A nanobody against Arabidopsis RADIALIS-like 3

The starting design was a 123-residue nanobody (VHH) set against a largely helical surface of Protein RADIALIS-like 3 from Arabidopsis thaliana. Nothing was assayed, so every structure and every effect on binding described here is a model's prediction.

Target sequence: MASNSMSSSASWTRKENKLFERALATYDQDTPDRWHNVARAVGGKSAEEVRRHYELLIRDVNDIESGRYPHPNYRSNGNNH

Starting design: EVQLVESGGGLVQPGRSLTLSCAASGFYSPLSYKGWYRQAPGKQRELVAAILGGSTFYADSVKGRFTISRDNAKNSIYLQMNSLRPEDTALYYCAIGELRFVNGRWVPTDKYWGQGTQVTVSS

Predicted complex (target, then binder):
Amino acid sequence: MASNSMSSSASWTRKENKLFERALATYDQDTPDRWHNVARAVGGKSAEEVRRHYELLIRDVNDIESGRYPHPNYRSNGNNH
Amino acid sequence: EVQLVESGGGLVQPGRSLTLSCAASGFYSPLSYKGWYRQAPGKQRELVAAILGGSTFYADSVKGRFTISRDNAKNSIYLQMNSLRPEDTALYYCAIGELRFVNGRWVPTDKYWGQGTQVTVSS
């Protein structure tokens, strides 16, 4: 069998990410079933895969807010500047 | 168009509490982190607290004293500020940051800011 581990994290499609985004807005509490419900909403990902995707999201937000990550919207200076 | 309106600022004595509110309106993506930032005169704007998908983030200087919360039905976020100190004096901004997953990373795409509400903590 082909190794699905090579493609599972690298193959988050635009559609899957949009479903993930919506699922996080719906299942926003840390219940025992949270990651199962998110995975079901995404389709084609396991509960562990969606949990890891979420952990990456949180890491990246921390990086953005710590200044380790360039801010691509410097053009606006914010609405209140 | 996204609009953010802060309220709840004011002049309070040290040790007191305030609640800031931010009402959001307009069109933005389902995945966004929402937060409070502050800027004191002569200082850089800093994150105070943020919320994303049920996770919260706090600056070290406010942990245990400030609490961010949200009401999705009202499209609003709140900052409960307890045990206020003079160093909390700043212009407080509500902001929404949008994200996109690109090449294995979540990257920022747009950020929207309110006009700010002044909090002054003085005896």
């Amino acid at each position: 069998m082909a190794s699905n581990s090579m493609s599972s994290s690298a193959s988050w499609t635009r559609k899957e990410n949009k479903l993930f985004e919506r699922a996080l807005a719906t299942y926003d509490q840390d219940t025992p079933d949270r990651w199962h419900n998110v995975a079901r909403a995404v389709g084609g990902k396991s509960a562990e895969e969606v949990r890891r995707h979420y952990e990456l999201l949180i890491r990246d937000v921390n990086d953005i807010e710590s200044g380790r990550y360039p801010h691509p919207n410097y053009r606006s200076n914010g609405n209140n500047h | 168009e996204v609009q953010l309106v802060e309220s709840g600022g004011g002049l309070v004595q040290p040790g007191r509490s305030l609640t800031l509110s931010c009402a959001a309106s307009g069109f933005y993506s389902p995945l966004s982190y929402k937060g409070w930032y502050r800027q004191a005169p002569g200082k850089q704007r800093e994150l105070v607290a943020a919320i994303l998908g049920g996770s919260t983030f706090y600056a070290d200087s406010v942990k245990g004293r400030f609490t961010i919360s949200r009401d999705n039905a009202k499209n609003s976020i709140y900052l409960q500020m307890n045990s206020l100190r003079p160093e909390d004096t700043a212009l407080y901004y509500c902001a929404i940051g949008e994200l996109r997953f690109v090449n294995g990373r979540w990257v920022p795409t747009d950020k929207y800011w309110g006009q700010g509400t002044q909090v002054t903590v003085s005896s």

Residues are numbered sequentially along each chain, without an antibody numbering scheme. In the binder's CDR1, L31 lay against target E21 and L57, while Y33 met target V61 and hydrogen-bonded to E65. Framework Y37 and CDR3 K111 also engaged that glutamate. CDR2 hydrogen-bonded to target R34 and Y54 and rested its F57 on target I58, V61 and N62. In CDR3, W106 covered a patch that included target F20, H53, L56 and L57.

Design 1. With G53->F, S55->A and F101->Y in place, predicted binding rose above that of the starting design. In CDR2, G53 had offered backbone hydrogen bonds to target R34 and Y54. Phenylalanine kept the bond to R34 and added packing against target L24, A25 and L57. Nearby A55 gave up the serine's bond to target Y54, and Y101 in CDR3 stayed on target N17 and H53 but left W12 and L56. Covering a nonpolar patch with a ring plausibly helped, although no swap was tested alone. All three were carried forward.

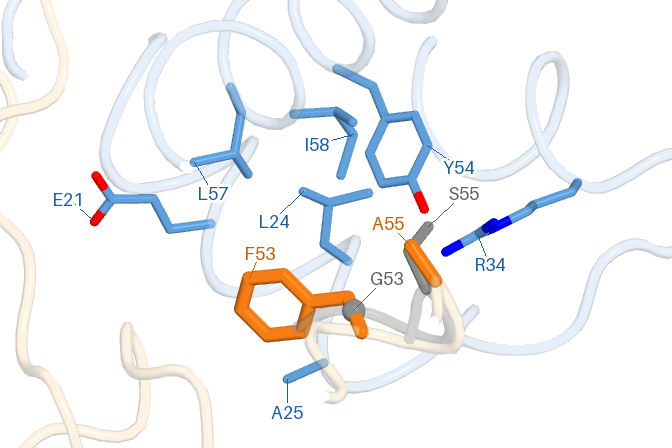
G53->F and S55->A near target L24, A25, R34, Y54 and L57, with old side chains gray, new ones orange and target residues blue. Throughout, dashed lines are the polar contacts of just the one model drawn; the text counts only contacts that most of the models share.

Design 2. Looking at D110->K, the predicted binding verdict was neutral. This CDR3 aspartate had only grazed target R75, whereas lysine reached G78 and hydrogen-bonded to H81 at the target's C-terminus. Elsewhere, binder R105 lost its salt bridges to target D60 and D63. Gains and losses may have cancelled, or contacts with a probably mobile chain end may have been worth little. Design 1 remained the best design so far.

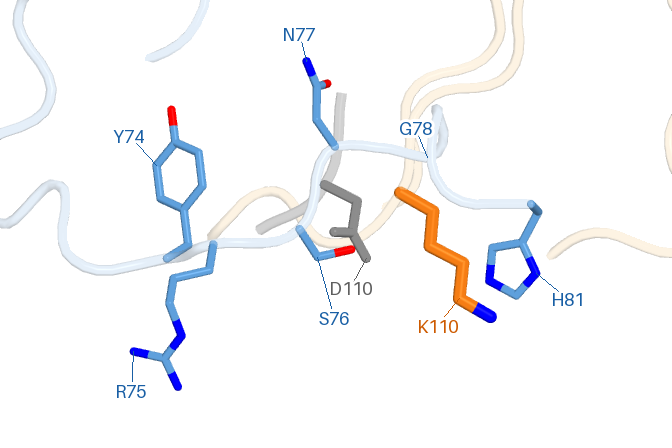
D110->K beside target R75, G78 and H81.

Design 3. Under L31->Y and K111->I, the modelled affinity moved sharply downward. Leucine in CDR1 had rested on target E21, and the larger tyrosine extended to R22 and A25 as well. Isoleucine in CDR3 traded the salt bridge with target E65 for contact with P72. The binder shifted, taking its Y33 off target V61 and its Y37 out of packing with E65. Extra bulk at position 31 may have unseated it, but the swaps were not separated, and neither was kept.

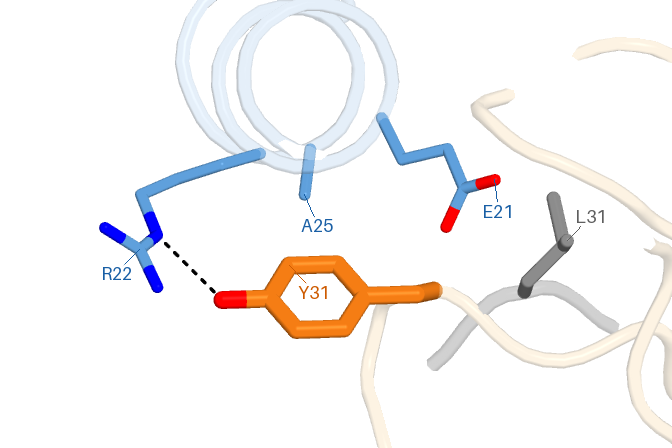
L31->Y beside target E21, R22 and A25.

Design 4. For L31->A, the predicted effect on binding was about nil. Alanine still touched target E21, which binder F53 now reached too, while binder R70 and R105 lost salt bridges. The full leucine side chain therefore seemed dispensable in this setting, but trimming it brought no advantage, and L31 stayed.

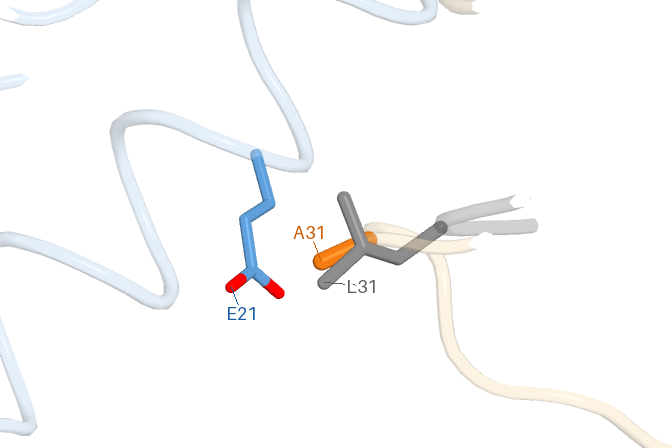
L31->A beside target E21.

Design 5. In the variant with L52->I, F53->Q and P108->Y, the computed interaction with the target was greatly weakened. In CDR2, I52 still met target L57. Q53 retained target L24 but lost A25 and L57, and its backbone bond moved from R34 to Y54. In CDR3, Y108 kept target I64, left P72 and hydrogen-bonded to E65, and the whole binder moved. A polar amide probably covered the nonpolar patch less well than a ring, though losing proline's constraint on CDR3 could also have mattered. The swaps were discarded.

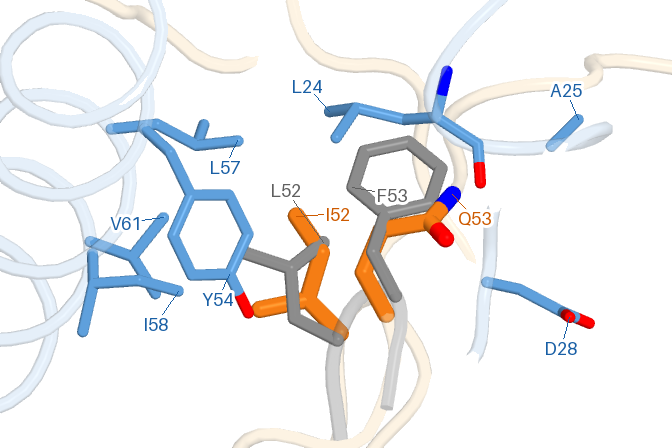
F53->Q and L52->I near target L24, A25, Y54 and L57.

Design 6. In the variant with L31->N and Y33->W, predicted recognition of the target was much poorer. Both CDR1 positions kept their neighbours: N31 touched target E21, and W33 lay on target V61 and E65, adding N62 but losing the hydrogen bond to E65. The binder settled differently, with F53 losing its hold on target A25, L57 and R34. The bulky indole may have displaced CDR2, although the asparagine could have contributed. Design 1 remained the best design so far.

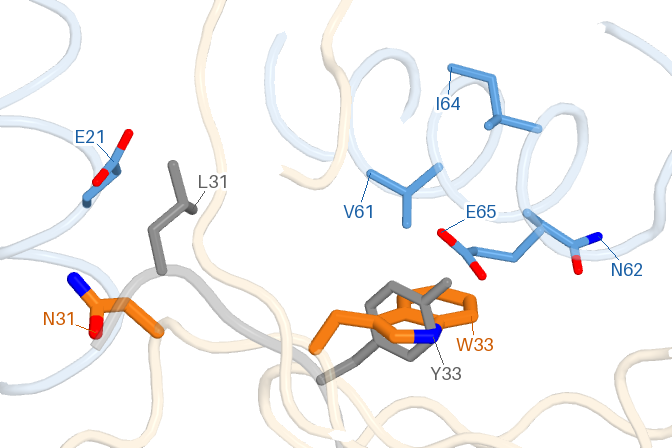
Y33->W and L31->N near target E21, V61, N62 and E65.

Design 7. With P108->S and K111->W in CDR3, predicted binding stayed level. Serine touched target I64 and P72 just as proline had. Tryptophan gave up the salt bridge to target E65 and lay against H71 and P72, while framework R45 gained hydrogen bonds to the target's tail. Neither the proline nor the salt bridge appeared essential, at least with these new contacts available. The pair was not kept.

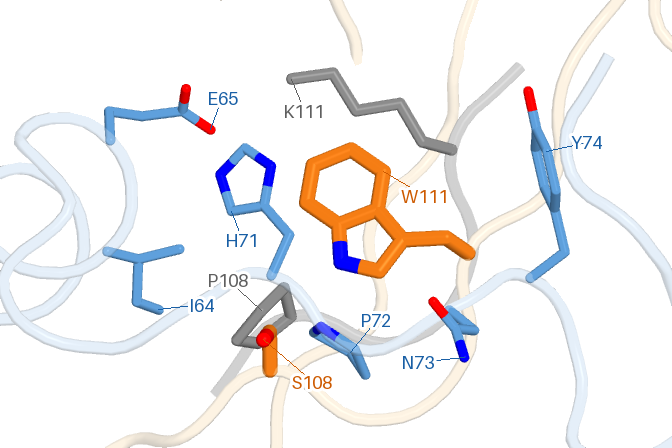
K111->W and P108->S near target I64, E65, H71 and P72.

Design 8. Looking at P108->R and T109->D, the computed binding verdict was unfavorable. In CDR3, R108 left target P72 but formed a salt bridge with E65 and a hydrogen bond with H71. D109 paired with target R75, where threonine had only brushed N73. These added contacts did not explain the decline. One possibility is that the exposed charge pairs failed to repay the cost of shedding water and ordering the loop. Both swaps were dropped.

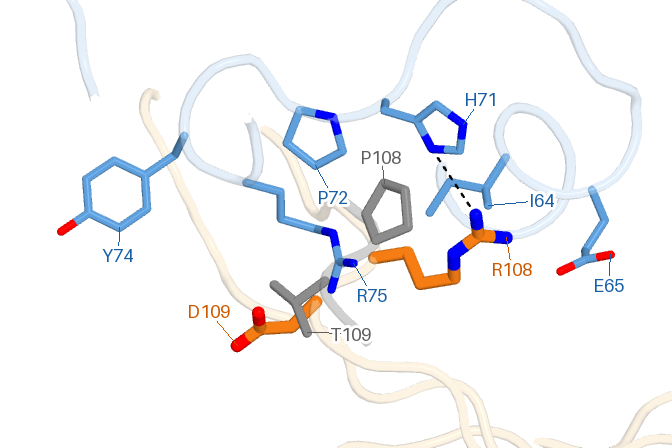
P108->R and T109->D near target E65, H71, P72 and R75.

Design 9. Under G54->N and W106->Y, the expected affinity moved upward. G54 in CDR2 had hardly reached target D28, whereas asparagine hydrogen-bonded to target R34 and Y54, and neighbouring F53 released its backbone bond to R34. In CDR3, tyrosine gave up tryptophan's packing on target F20, E21 and L56, but held H53, L57 and D60 and gained hydrogen bonds to N17 and H53. A smaller ring with a hydroxyl may have suited this partly polar site. Both swaps were carried forward, making this the best design so far.

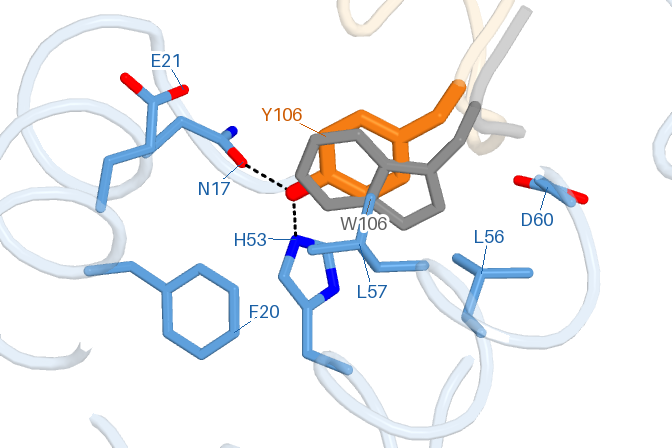
W106->Y among target N17, F20, H53, L56, L57 and D60.

Design 10. For K111->D, the model showed no clear effect on binding relative to design 9. Reversing this CDR3 charge replaced the salt bridge to target E65 with bridges to R68 and R75. The target offered partners of either sign within reach, which probably explained the tolerance. K111 was retained.

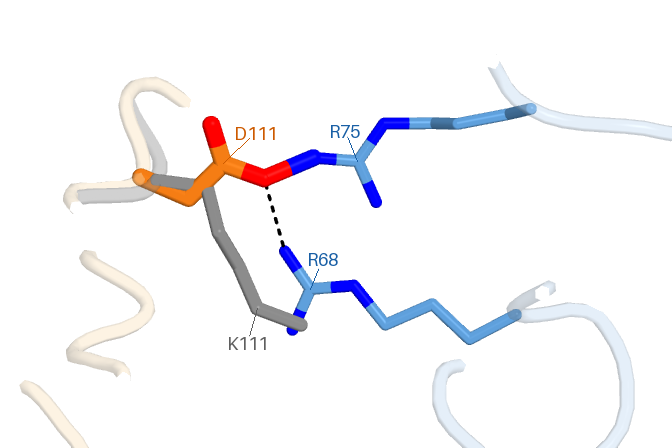
K111->D near target R68 and R75, with the old binder laid onto the new pose.

Design 11. In the variant with N54->G and N103->G, the predicted interaction with the target was preserved. Restoring glycine in CDR2 removed the asparagine's bonds to target R34 and Y54, but the binder's F53 backbone regained R34. Position 103 in CDR3 made no lasting contact in either form. This pointed to Y106 as the likelier source of the gain in design 9, although the accompanying swap left some doubt. Design 9 remained the best design so far.

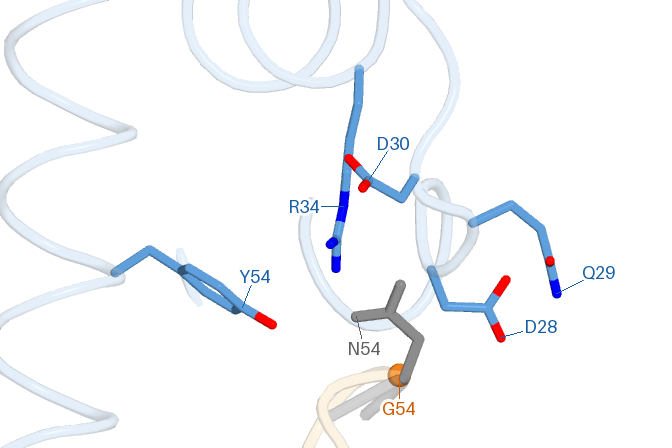
N54->G near target D28, R34 and Y54.

Design 12. In the Y33->L variant, modelled recognition of the target was slightly better. Leucine in CDR1 kept the packing against target V61 and E65 without tyrosine's hydrogen bond to E65, and binder A55 slipped off target I58. No new contact accounted for the small gain. A compact nonpolar side chain may have been enough here, since binder Y37 and K111 still provided polar partners for the glutamate. The swap was carried forward.

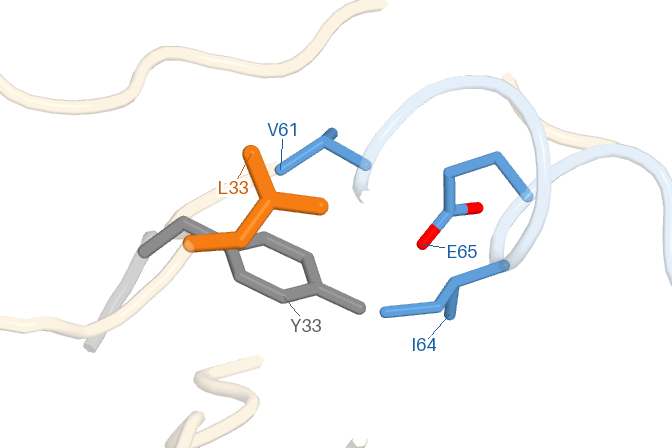
Y33->L beside target V61, I64 and E65.

Design 13. With G97->I and K111->D in CDR3, predicted binding fell below that of design 12. Glycine had made no stable contact, and isoleucine only skimmed target E65 and H71. D111 lost the bridge to E65 and, unlike in design 10, found no replacement. Binder N54 also lost its bond to target Y54. An unpaired acid or added bulk at the loop's base may have been costly in this setting, and neither swap was kept.

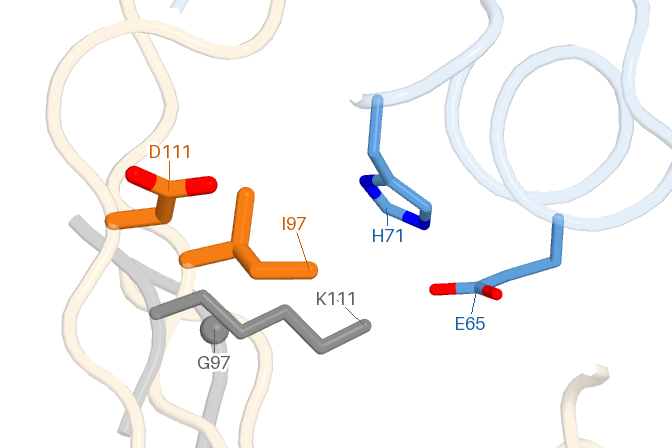
K111->D and G97->I near target E65 and H71.

Design 14. Looking at L33->Y, G97->I and K111->D, the predicted verdict against design 12 was neutral. The restored CDR1 tyrosine hydrogen-bonded to target E65 again. The binder shifted so that its Y33, Y37 and I97 all lay against target H71, while D111 only grazed H71 and P72. Since only position 33 differed from design 13, tyrosine appeared to offset the CDR3 pair's penalty, perhaps by supporting this alternative seating. The swaps were not adopted.

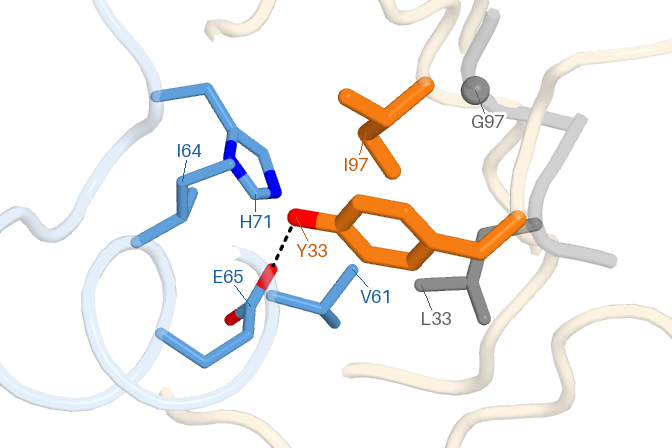
L33->Y and G97->I near target V61, E65 and H71.

Design 12 was the best overall, carrying Y33->L, G53->F, G54->N, S55->A, F101->Y and W106->Y. It was predicted to bind far better than the starting design, with moderate confidence in the modelled interface.

Final design: EVQLVESGGGLVQPGRSLTLSCAASGFYSPLSLKGWYRQAPGKQRELVAAILFNATFYADSVKGRFTISRDNAKNSIYLQMNSLRPEDTALYYCAIGELRYVNGRYVPTDKYWGQGTQVTVSS

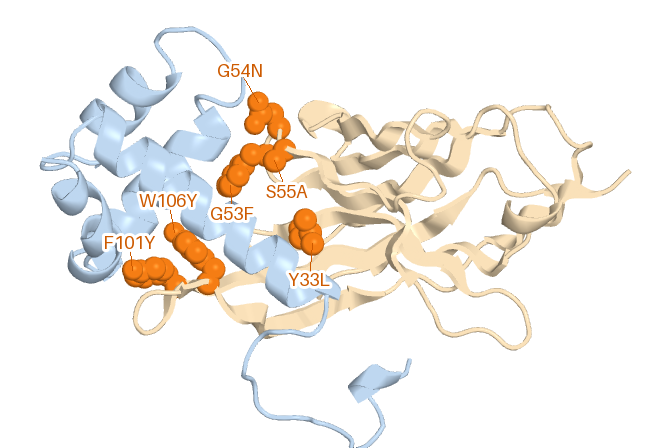
The final complex, with the target pale blue, the binder pale orange and side chains that differ from the start as orange spheres.

The predictions favored nonpolar cover for the target's helices, edged with hydrogen bonds. In CDR2, that meant aromatic F53 over target L24 and A25, supported by L52 on target L57 and the unvaried F57 on target I58 and V61. In CDR3, it meant a ring with a hydroxyl at 106, facing target N17 and H53, with Y101 alongside. Binder position 33 suited leucine or tyrosine against target V61 and E65, depending on CDR3, while framework Y37 supplied a hydrogen bond to E65.

Binder positions 54, 110 and 111 tolerated change in some settings, and extra contacts with the target's tail brought no predicted gain. The predictions disfavored designs with larger rings at 31 or 33, glutamine at 53, large side chains at 108, or I97 and D111 alongside L33. Each of these came with other swaps, so the caution applies most firmly to the combinations tried.